User: The target is a putative quinol monooxygenase from Acetobacter sicerae: MSQIEVVAIVKVKPGKGDEAAAAMKACVVPSRAEATNHAYTPFRDLDAPETLVFIERWESRQALQDHLETSHFKNMAAILEPLLATPIEIHILQPV

The starting nanobody, numbered sequentially like the target, is: EVQLVESGGGLVQAGGSLRLSCVASGITIGNLPLAWYRQPPGNERDWVATIFLSSTYYADSVKGRFTVSRDNAKNTLYLQMNSLEPEDTATYYCWDHLQDIWGQGTLVTVSS

Folding the sequences together gives this model.
């Protein structure tokens, strides 16, 4: 099994949900343009507006690692980091 | 091939300091989530510290005494250990969370 599913959980400070969502949305098109990406979609928790989630699929752990070194990821991370209430959680998953 | 190599361990008196290094090859450590773990003799590996982006996180047992950092120019992760106690005696490992890759470890022995 070569592909991995990834869930990234982004919890932000009160009132920062819209700003975080905008930064995450701006990262979508360039991330999906990476040859190793198969899915990259931000979501917002309907019951917790300061909790945002990426649901992603990558060809490999290396692909995910390379993604974190891209300029579009680094630009998004620079905007998100001061908004965070807790550390970004990354879960690397396989089907059950 | 991704490799992590720890160094800087040794024998130190209680109250002393050591700096551990973890040199990465086959990757650029950049903003990656990297961690230090330790395994005391006869025990399981325990989380020590994590660095991700520009943020650092520590286990309660080491907070205020240990500092994790990285030098991207040298592609190296560091653990500065101050005010060492005999309970800090362990083999210390660095871990690349995304690749699930561990170094071979470096032994730290703190004598009383």
């Amino acid at each position: 099994m070569s592909q991995i599913e990834v869930v990234a959980i982004v919890k932000v400070k009160p009132g920062k949900g819209d700003e975080a969502a905008a930064a995450m949305k701006a990262c979508v098109v360039p991330s999906r343009a990476e040859a190793t990406n198969h899915a990259y979609t931000p979501f917002r928790d309907l019951d917790a507006p300061e909790t945002l989630v990426f649901i992603e699929r990558w060809e490999s752990r290396q692909a995910l690692q390379d993604h974190l070194e891209t300029s579009h990821f680094k630009n998004m991370a620079a905007i998100l980091e001061p908004l965070l209430a807790t550390p970004i959680e990354i879960h690397i998953l396989q089907p059950v | 091939e991704v490799q992590l190599v720890e160094s800087g361990g040794g024998l130190v008196q209680a109250g002393g300091s050591l700096r551990l290094s973890c040199v990465a090859s086959g990757i650029t450590i950049g903003n990656l989530p990297l961690a230090w773990y330790r395994q005391p003799p006869g025990n399981e590996r325990d989380w020590v510290a994590t660095i991700f982006l520009s943020s650092t996180y520590y286990a309660d047992s080491v907070k205020g005494r240990f500092t994790v950092s990285r030098d991207n120019a040298k592609n190296t992760l560091y653990l500065q250990m101050n005010s060492l106690e005999p309970e800090d005696t362990a083999t210390y490992y660095c871990w690349d969370h995304l690749q699930d890759i561990w170094g071979q470890g470096t032994l730290v022995t703190v004598s009383s």

Reply: All structures and outcomes here are computed, and no experiment supports them.

User: What happens on changing the nanobody's asparagine 31 to methionine and leucine 98 to isoleucine?

Reply: Asn31 grazes target Leu68, Glu69 and Lys74, while Leu98 packs against Leu64, Gln65, Ile90 and Ile92. The modelled interface improves, making this design the template. Met31 rests on target Lys74, and Ile98 trades Ile92 for Leu68, keeping a backbone hydrogen bond to Arg61. Added nonpolar contact may help, though neither mutation is isolated.

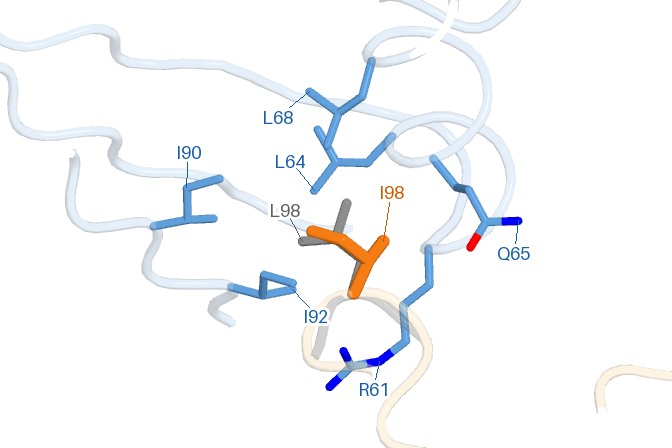
Leucine 98 to isoleucine near target Leu64, Gln65, Leu68 and Ile90, with the old side chain gray, the new orange and target residues blue. Here and below, any dashes link polar atoms that lie close in one sampled model; a bond that most other predictions lack is treated as absent in the text.

User: How about isoleucine 27 to glutamate, leucine 53 to phenylalanine and glutamine 99 to phenylalanine?

Reply: Ile27 brushes target Gln65, Leu53 contacts Phe73, Ala77 and Glu81, and Gln99 hydrogen-bonds to Gln62 and Gln65. This is a poorer predicted binder. Glu27 finds no steady partner, Phe53 keeps the same neighbours, and Phe99 packs without hydrogen bonds. Binder Ile98 loses target Gln65 and Ile90, perhaps displaced by the adjacent ring.

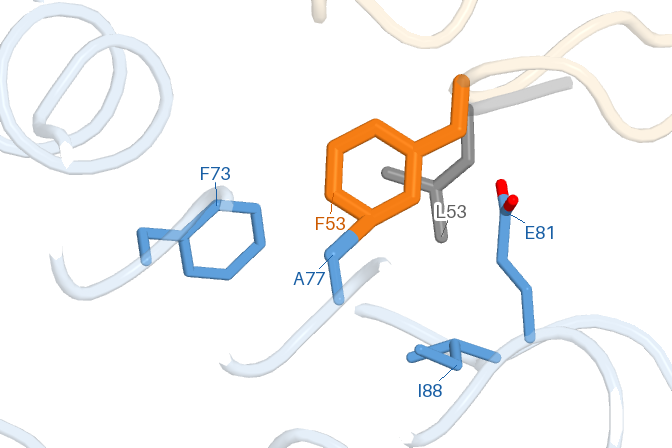
Leucine 53 to phenylalanine near target Phe73, Ala77 and Glu81.

User: And threonine 28 to valine with phenylalanine 52 to tyrosine?

Reply: Thr28 skims target Glu69, and Phe52 lies on Ile88 and Ile90. The modelled interface deteriorates. Both replacements keep those contacts, but binder His97 loses its hydrogen bond to the target's Ile90 backbone. A hydroxyl may suit this nonpolar patch poorly.

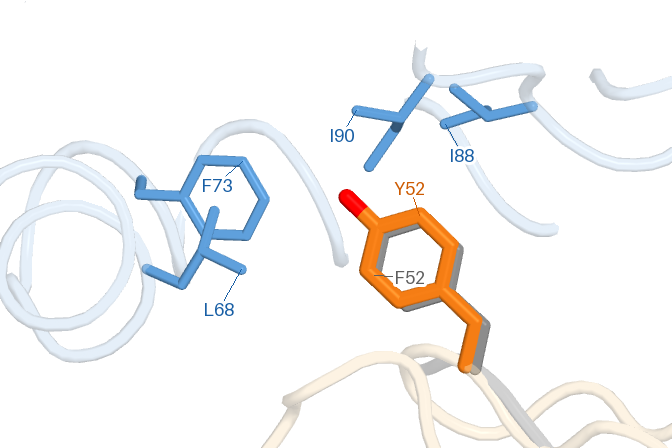
Phenylalanine 52 to tyrosine near target Ile88 and Ile90.

User: What about leucine 32 to tyrosine and tyrosine 57 to phenylalanine?

Reply: Leu32 contacts target Gln65 and Leu68, and Tyr57 contacts Pro87. Predicted binding is far poorer. Tyr32 keeps its partners and Phe57 adds target Thr86, while binder Leu53 loses Phe73. These small shifts do not explain so large a drop.

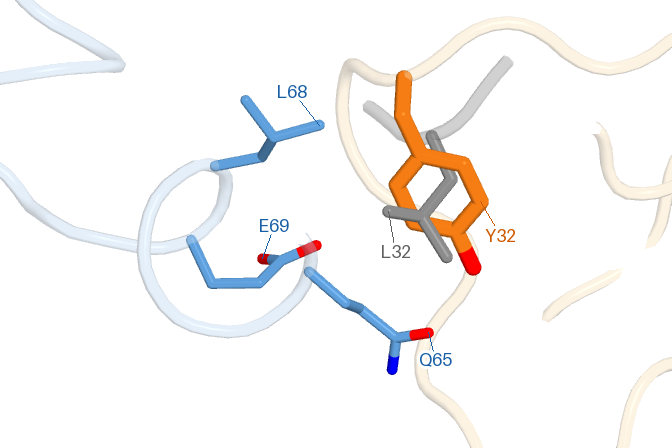
Leucine 32 to tyrosine near target Gln65 and Leu68.

User: Suppose we change threonine 28 to arginine and glutamine 99 to tyrosine?

Reply: Thr28 hardly reaches target Glu69, whereas Gln99 bonds to Gln62 and Gln65. The modelled interface deteriorates sharply. Arg28 gains a backbone hydrogen bond to target Gln65, but Tyr99 bonds only to Gln62. Binder Ile98 again loses target Ile90, suggesting that a ring at 99 unsettles CDR3.

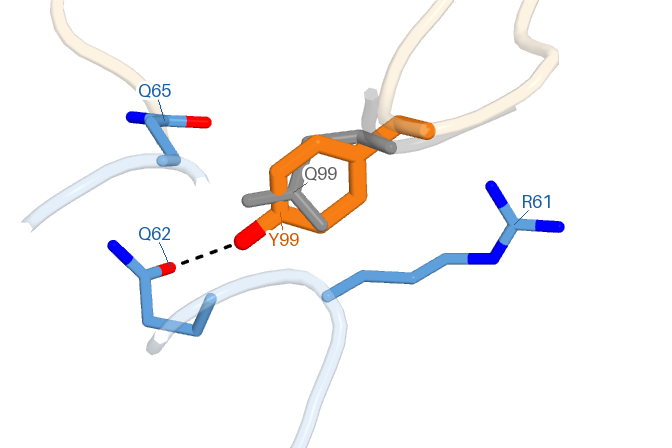
Glutamine 99 to tyrosine near target Gln62 and Gln65.

User: What do isoleucine 27 to valine and phenylalanine 52 to leucine do?

Reply: Ile27 lightly touches target Gln65, and Phe52 spans Ile88 and Ile90. The result is a much poorer predicted binder. Val27 packs against target Gln65, but Leu52 reaches only Ile88. Covering both isoleucines probably takes the broader ring.

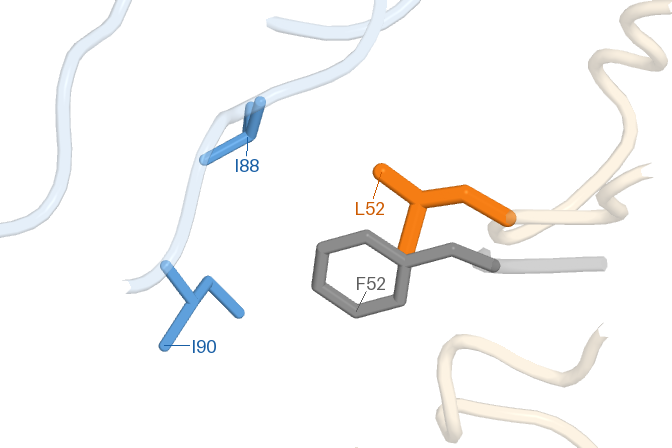
Phenylalanine 52 to leucine near target Ile88 and Ile90.

User: And leucine 32 to tyrosine with serine 54 to alanine?

Reply: Leu32 sits against target Gln65 and Leu68, and Ser54 hydrogen-bonds to Glu81 through backbone and side chain. Here the modelled interface deteriorates. Tyr32 keeps its contacts, while Ala54 loses both bonds. Either could matter, but two setbacks with Tyr32 hint that it is too bulky.

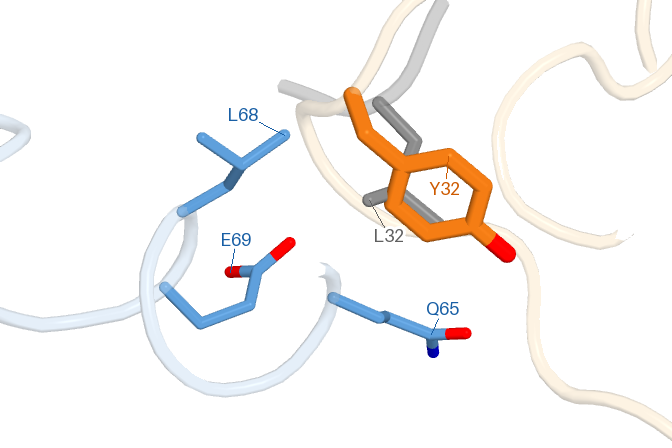
Leucine 32 to tyrosine beside target Gln65, Leu68 and Glu69.

User: How do serine 54 to proline and aspartate 100 to asparagine fare?

Reply: Ser54 bonds to target Glu81, and Asp100 grazes Arg61. They give a poorer predicted binder. Asn100 stays peripheral, and Pro54 only packs against target Glu81, which also loses binder Leu53 and the backbone bond from binder Ser55. Proline's rigidity may distort this CDR2 turn.

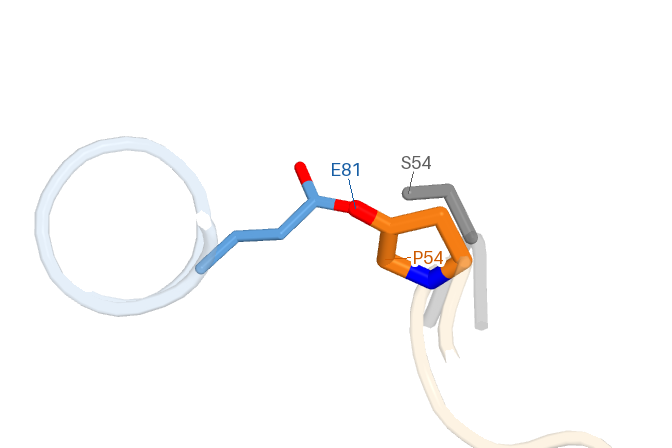
Serine 54 to proline near target Glu81.

User: What about methionine 31 to tyrosine and isoleucine 98 to alanine?

Reply: Met31 rests on target Lys74, and Ile98 nestles among Leu64, Gln65, Leu68 and Ile90. The modelled interface deteriorates severely. No reliable pose emerges, so new contacts are unknown. Alanine probably leaves a largely hydrophobic site unfilled, though Tyr31 may contribute.

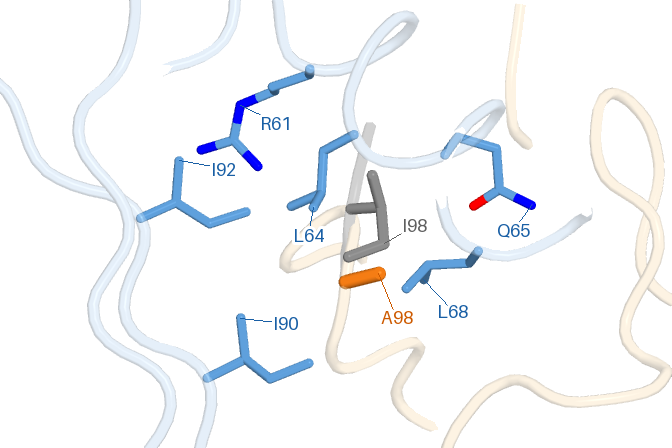
Isoleucine 98 to alanine near target Leu64, Leu68 and Ile90.

User: And threonine 28 to aspartate, aspartate 96 to glycine and aspartate 100 to glutamate?

Reply: The old residues only skim target Glu69, Gln65 and Arg61, respectively. This design is a far poorer predicted binder, with no dependable placement. Such light contacts explain little, although Asp28 might repel target Glu69 and Gly96 might loosen CDR3.

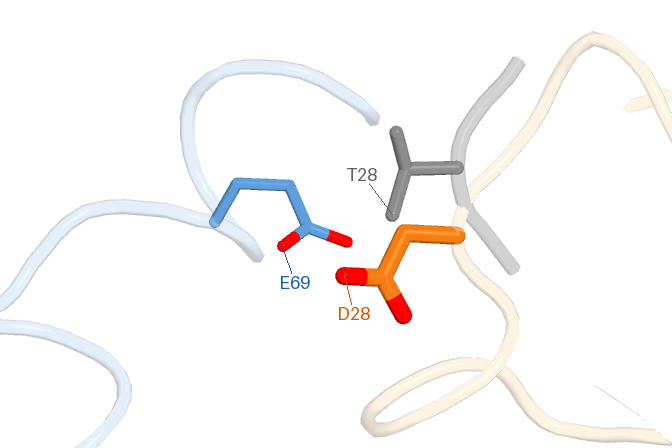
Threonine 28 to aspartate near target Glu69.

User: What follows from isoleucine 98 to leucine and glutamine 99 to leucine?

Reply: Ile98 fills the site around target Leu64 and Leu68, and Gln99 bonds to Gln62 and Gln65. The modelled interface is essentially unchanged, so the template stays. Leu98 keeps the same contacts, and Leu99 packs against target Arg61, Gln62 and Gln65. Packing can apparently replace those hydrogen bonds.

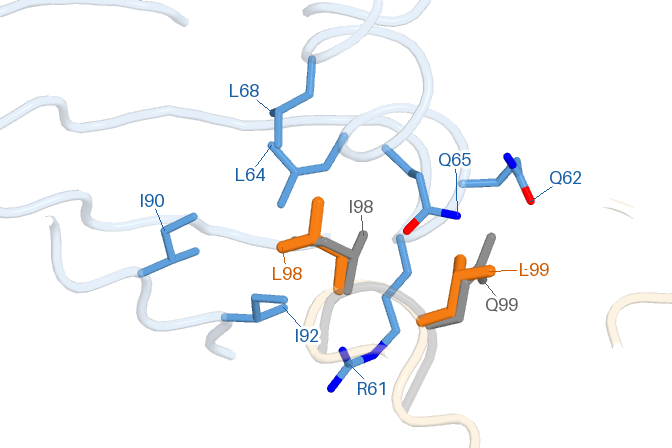
Isoleucine 98 and glutamine 99, each to leucine, near target Arg61, Gln62, Leu64 and Gln65.

User: How about threonine 28 to proline, phenylalanine 52 to glycine and serine 55 to glycine?

Reply: Thr28 brushes target Glu69, Phe52 covers Ile88 and Ile90, and Ser55 hydrogen-bonds to Glu81. Predicted binding is much poorer, and the pose becomes uncertain. Removing the ring likely uncovers the target's isoleucines, while glycines may slacken CDR2.

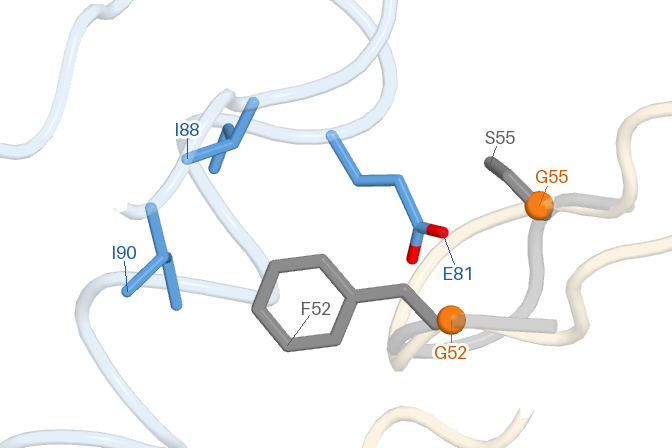
Phenylalanine 52 and serine 55, each to glycine, overlaid on the template's pose near target Glu81, Ile88 and Ile90.

User: And tyrosine 57 to aspartate with aspartate 100 to alanine?

Reply: Tyr57 leans on target Pro87, and Asp100 hardly touches Arg61. This is a better predicted binder and becomes the template. Both replacements keep those contacts. Binder Met31 gains target Phe73 and binder Ser55 gains Pro87, although Leu32, Leu53 and Ser54 of the binder each lose an interaction. A smaller residue at 57 may let CDR2 settle differently.

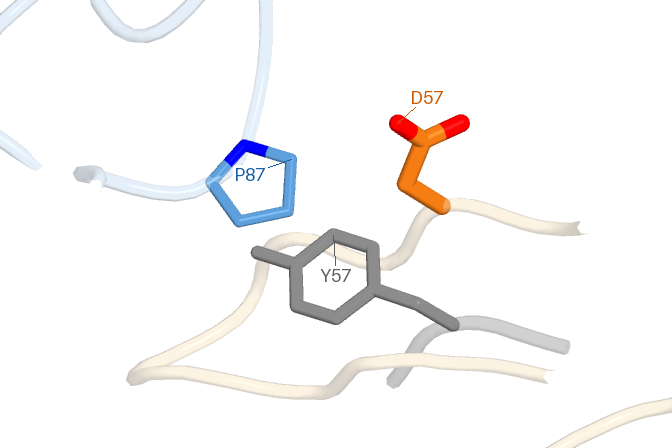
Tyrosine 57 to aspartate near target Pro87.

User: What about threonine 28 to tyrosine, leucine 53 to isoleucine and serine 54 to glycine?

Reply: Thr28 skims target Glu69, Leu53 contacts Ala77 and Glu81, and Ser54 has a backbone bond to Glu81. The modelled interface improves, and the template takes all three mutations. Tyr28 packs against target Glu69, Ile53 adds Phe73, and Gly54 gives up the bond. Binder Thr50 and Ser55 gain target Pro87 and Leu84, respectively. Broader packing seems to outweigh the lost bond.

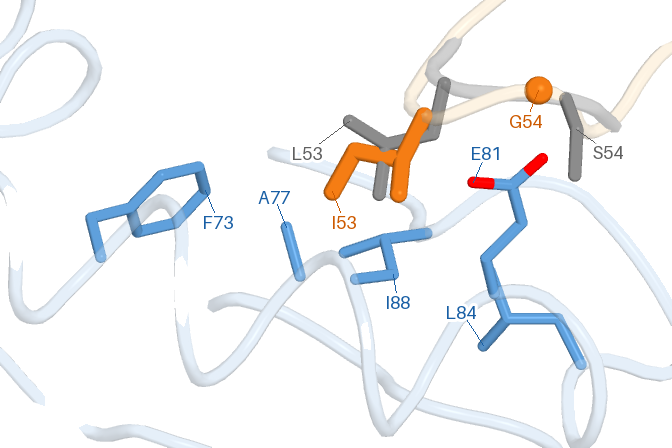
Leucine 53 to isoleucine and serine 54 to glycine near target Phe73, Ala77, Glu81 and Leu84.

User: Suppose we revert isoleucine 53 to leucine and alanine 100 to aspartate?

Reply: Ile53 meets target Phe73, Ala77 and Glu81, and Ala100 grazes Arg61. Predicted binding holds about level, and the template stands. Leu53 loses target Glu81, Asp100 stays marginal, and a few contacts elsewhere lapse. The earlier gains may therefore owe more to positions 28, 54 and 57.

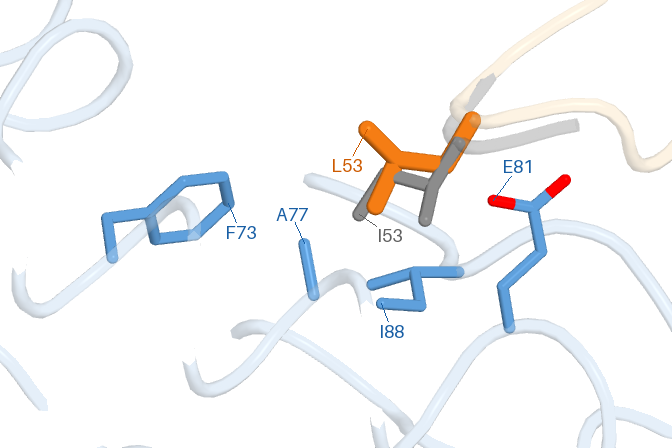
Isoleucine 53 to leucine near target Phe73, Ala77 and Glu81.

User: And leucine 32 to histidine with threonine 50 to leucine?

Reply: Leu32 touches target Gln65, and Thr50 touches Pro87. The pair makes a poorer predicted binder. Both contacts persist, but binder Ile27, Tyr28 and Met31 lose target Gln65, Glu69 and Leu68, respectively. A ring at 32 may nudge CDR1 away from this helix.

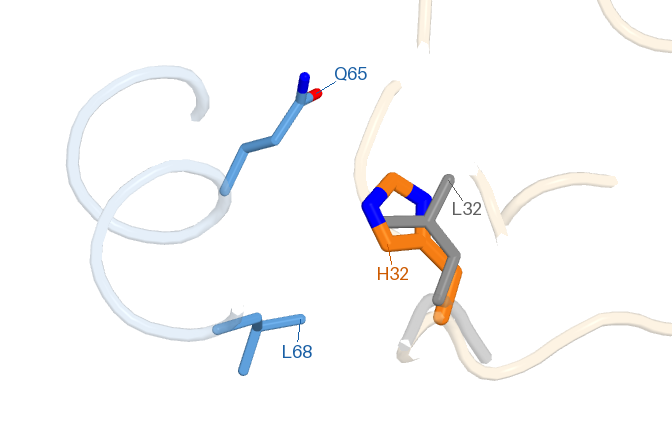
Leucine 32 to histidine near target Gln65 and Leu68.

User: How do isoleucine 53 to valine and glutamine 99 to glutamate compare?

Reply: Ile53 spans target Phe73, Ala77 and Glu81, and Gln99 bonds to Gln62 and Gln65. The modelled interface deteriorates greatly. Val53 contacts target Ala77 and Ile88 only, and Glu99 loses both bonds. Valine may be too short, and glutamate may carry an unpaired charge into the interface.

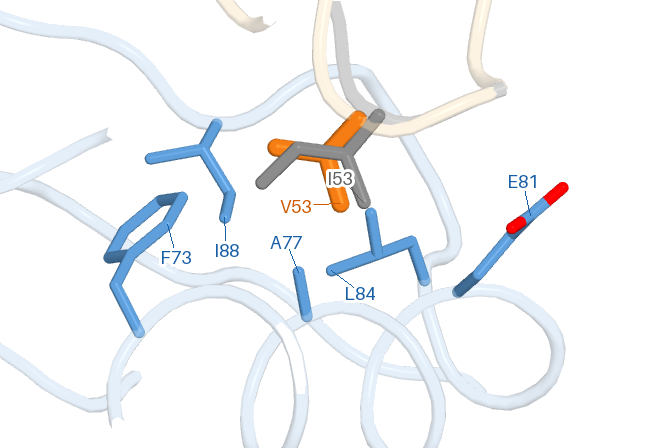
Isoleucine 53 to valine near target Phe73, Ala77, Glu81 and Ile88.

User: What about serine 55 to glycine and isoleucine 98 to lysine?

Reply: Ser55 lies against target Leu84 and Pro87, and Ile98 against Leu64, Gln65 and Leu68. This is a far poorer predicted binder, lacking any trustworthy pose. Lysine's charge probably clashes with the target's leucines and nearby Arg61, though Gly55 may share the blame.

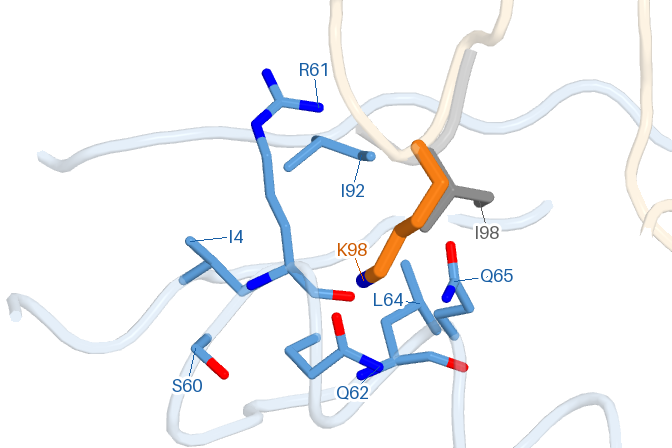
Isoleucine 98 to lysine, overlaid on the template's pose near target Arg61, Leu64 and Gln65.

User: Which design is best overall?

Reply: The template carrying Tyr28, Met31, Ile53, Gly54, Asp57, Ile98 and Ala100 is a far better predicted binder than the start, with a confidently modelled interface: EVQLVESGGGLVQAGGSLRLSCVASGIYIGMLPLAWYRQPPGNERDWVATIFIGSTDYADSVKGRFTVSRDNAKNTLYLQMNSLEPEDTATYYCWDHIQAIWGQGTLVTVSS

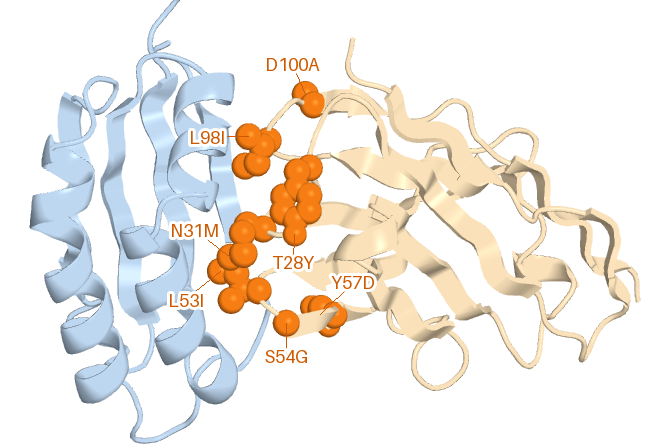
The final complex, target pale blue and nanobody pale orange, with mutated side chains as orange spheres.

User: What does this target want from a binder?

Reply: The predictions favor isoleucine or leucine at binder 98 against target Leu64 and Leu68, and at binder 53 against Phe73 and Ala77. They favor phenylalanine at 52 across target Ile88 and Ile90, and glutamine or leucine at 99 beside target Gln62 and Gln65. Binder His97 and Ile98 supply backbone hydrogen bonds to target Arg61.

In CDR1, Tyr28, Met31 and Leu32 suit the target surface from Gln65 to Lys74. In CDR2, Gly54, Ser55 and Asp57 suit the region from target Glu81 to Pro87.

The predictions disfavor rings at binder 32 or 99, smaller side chains at 52, 53, 55 or 98, lysine at 98, glutamate at 99 and proline at 54. Since mutations always come in groups here, each preference is an inference.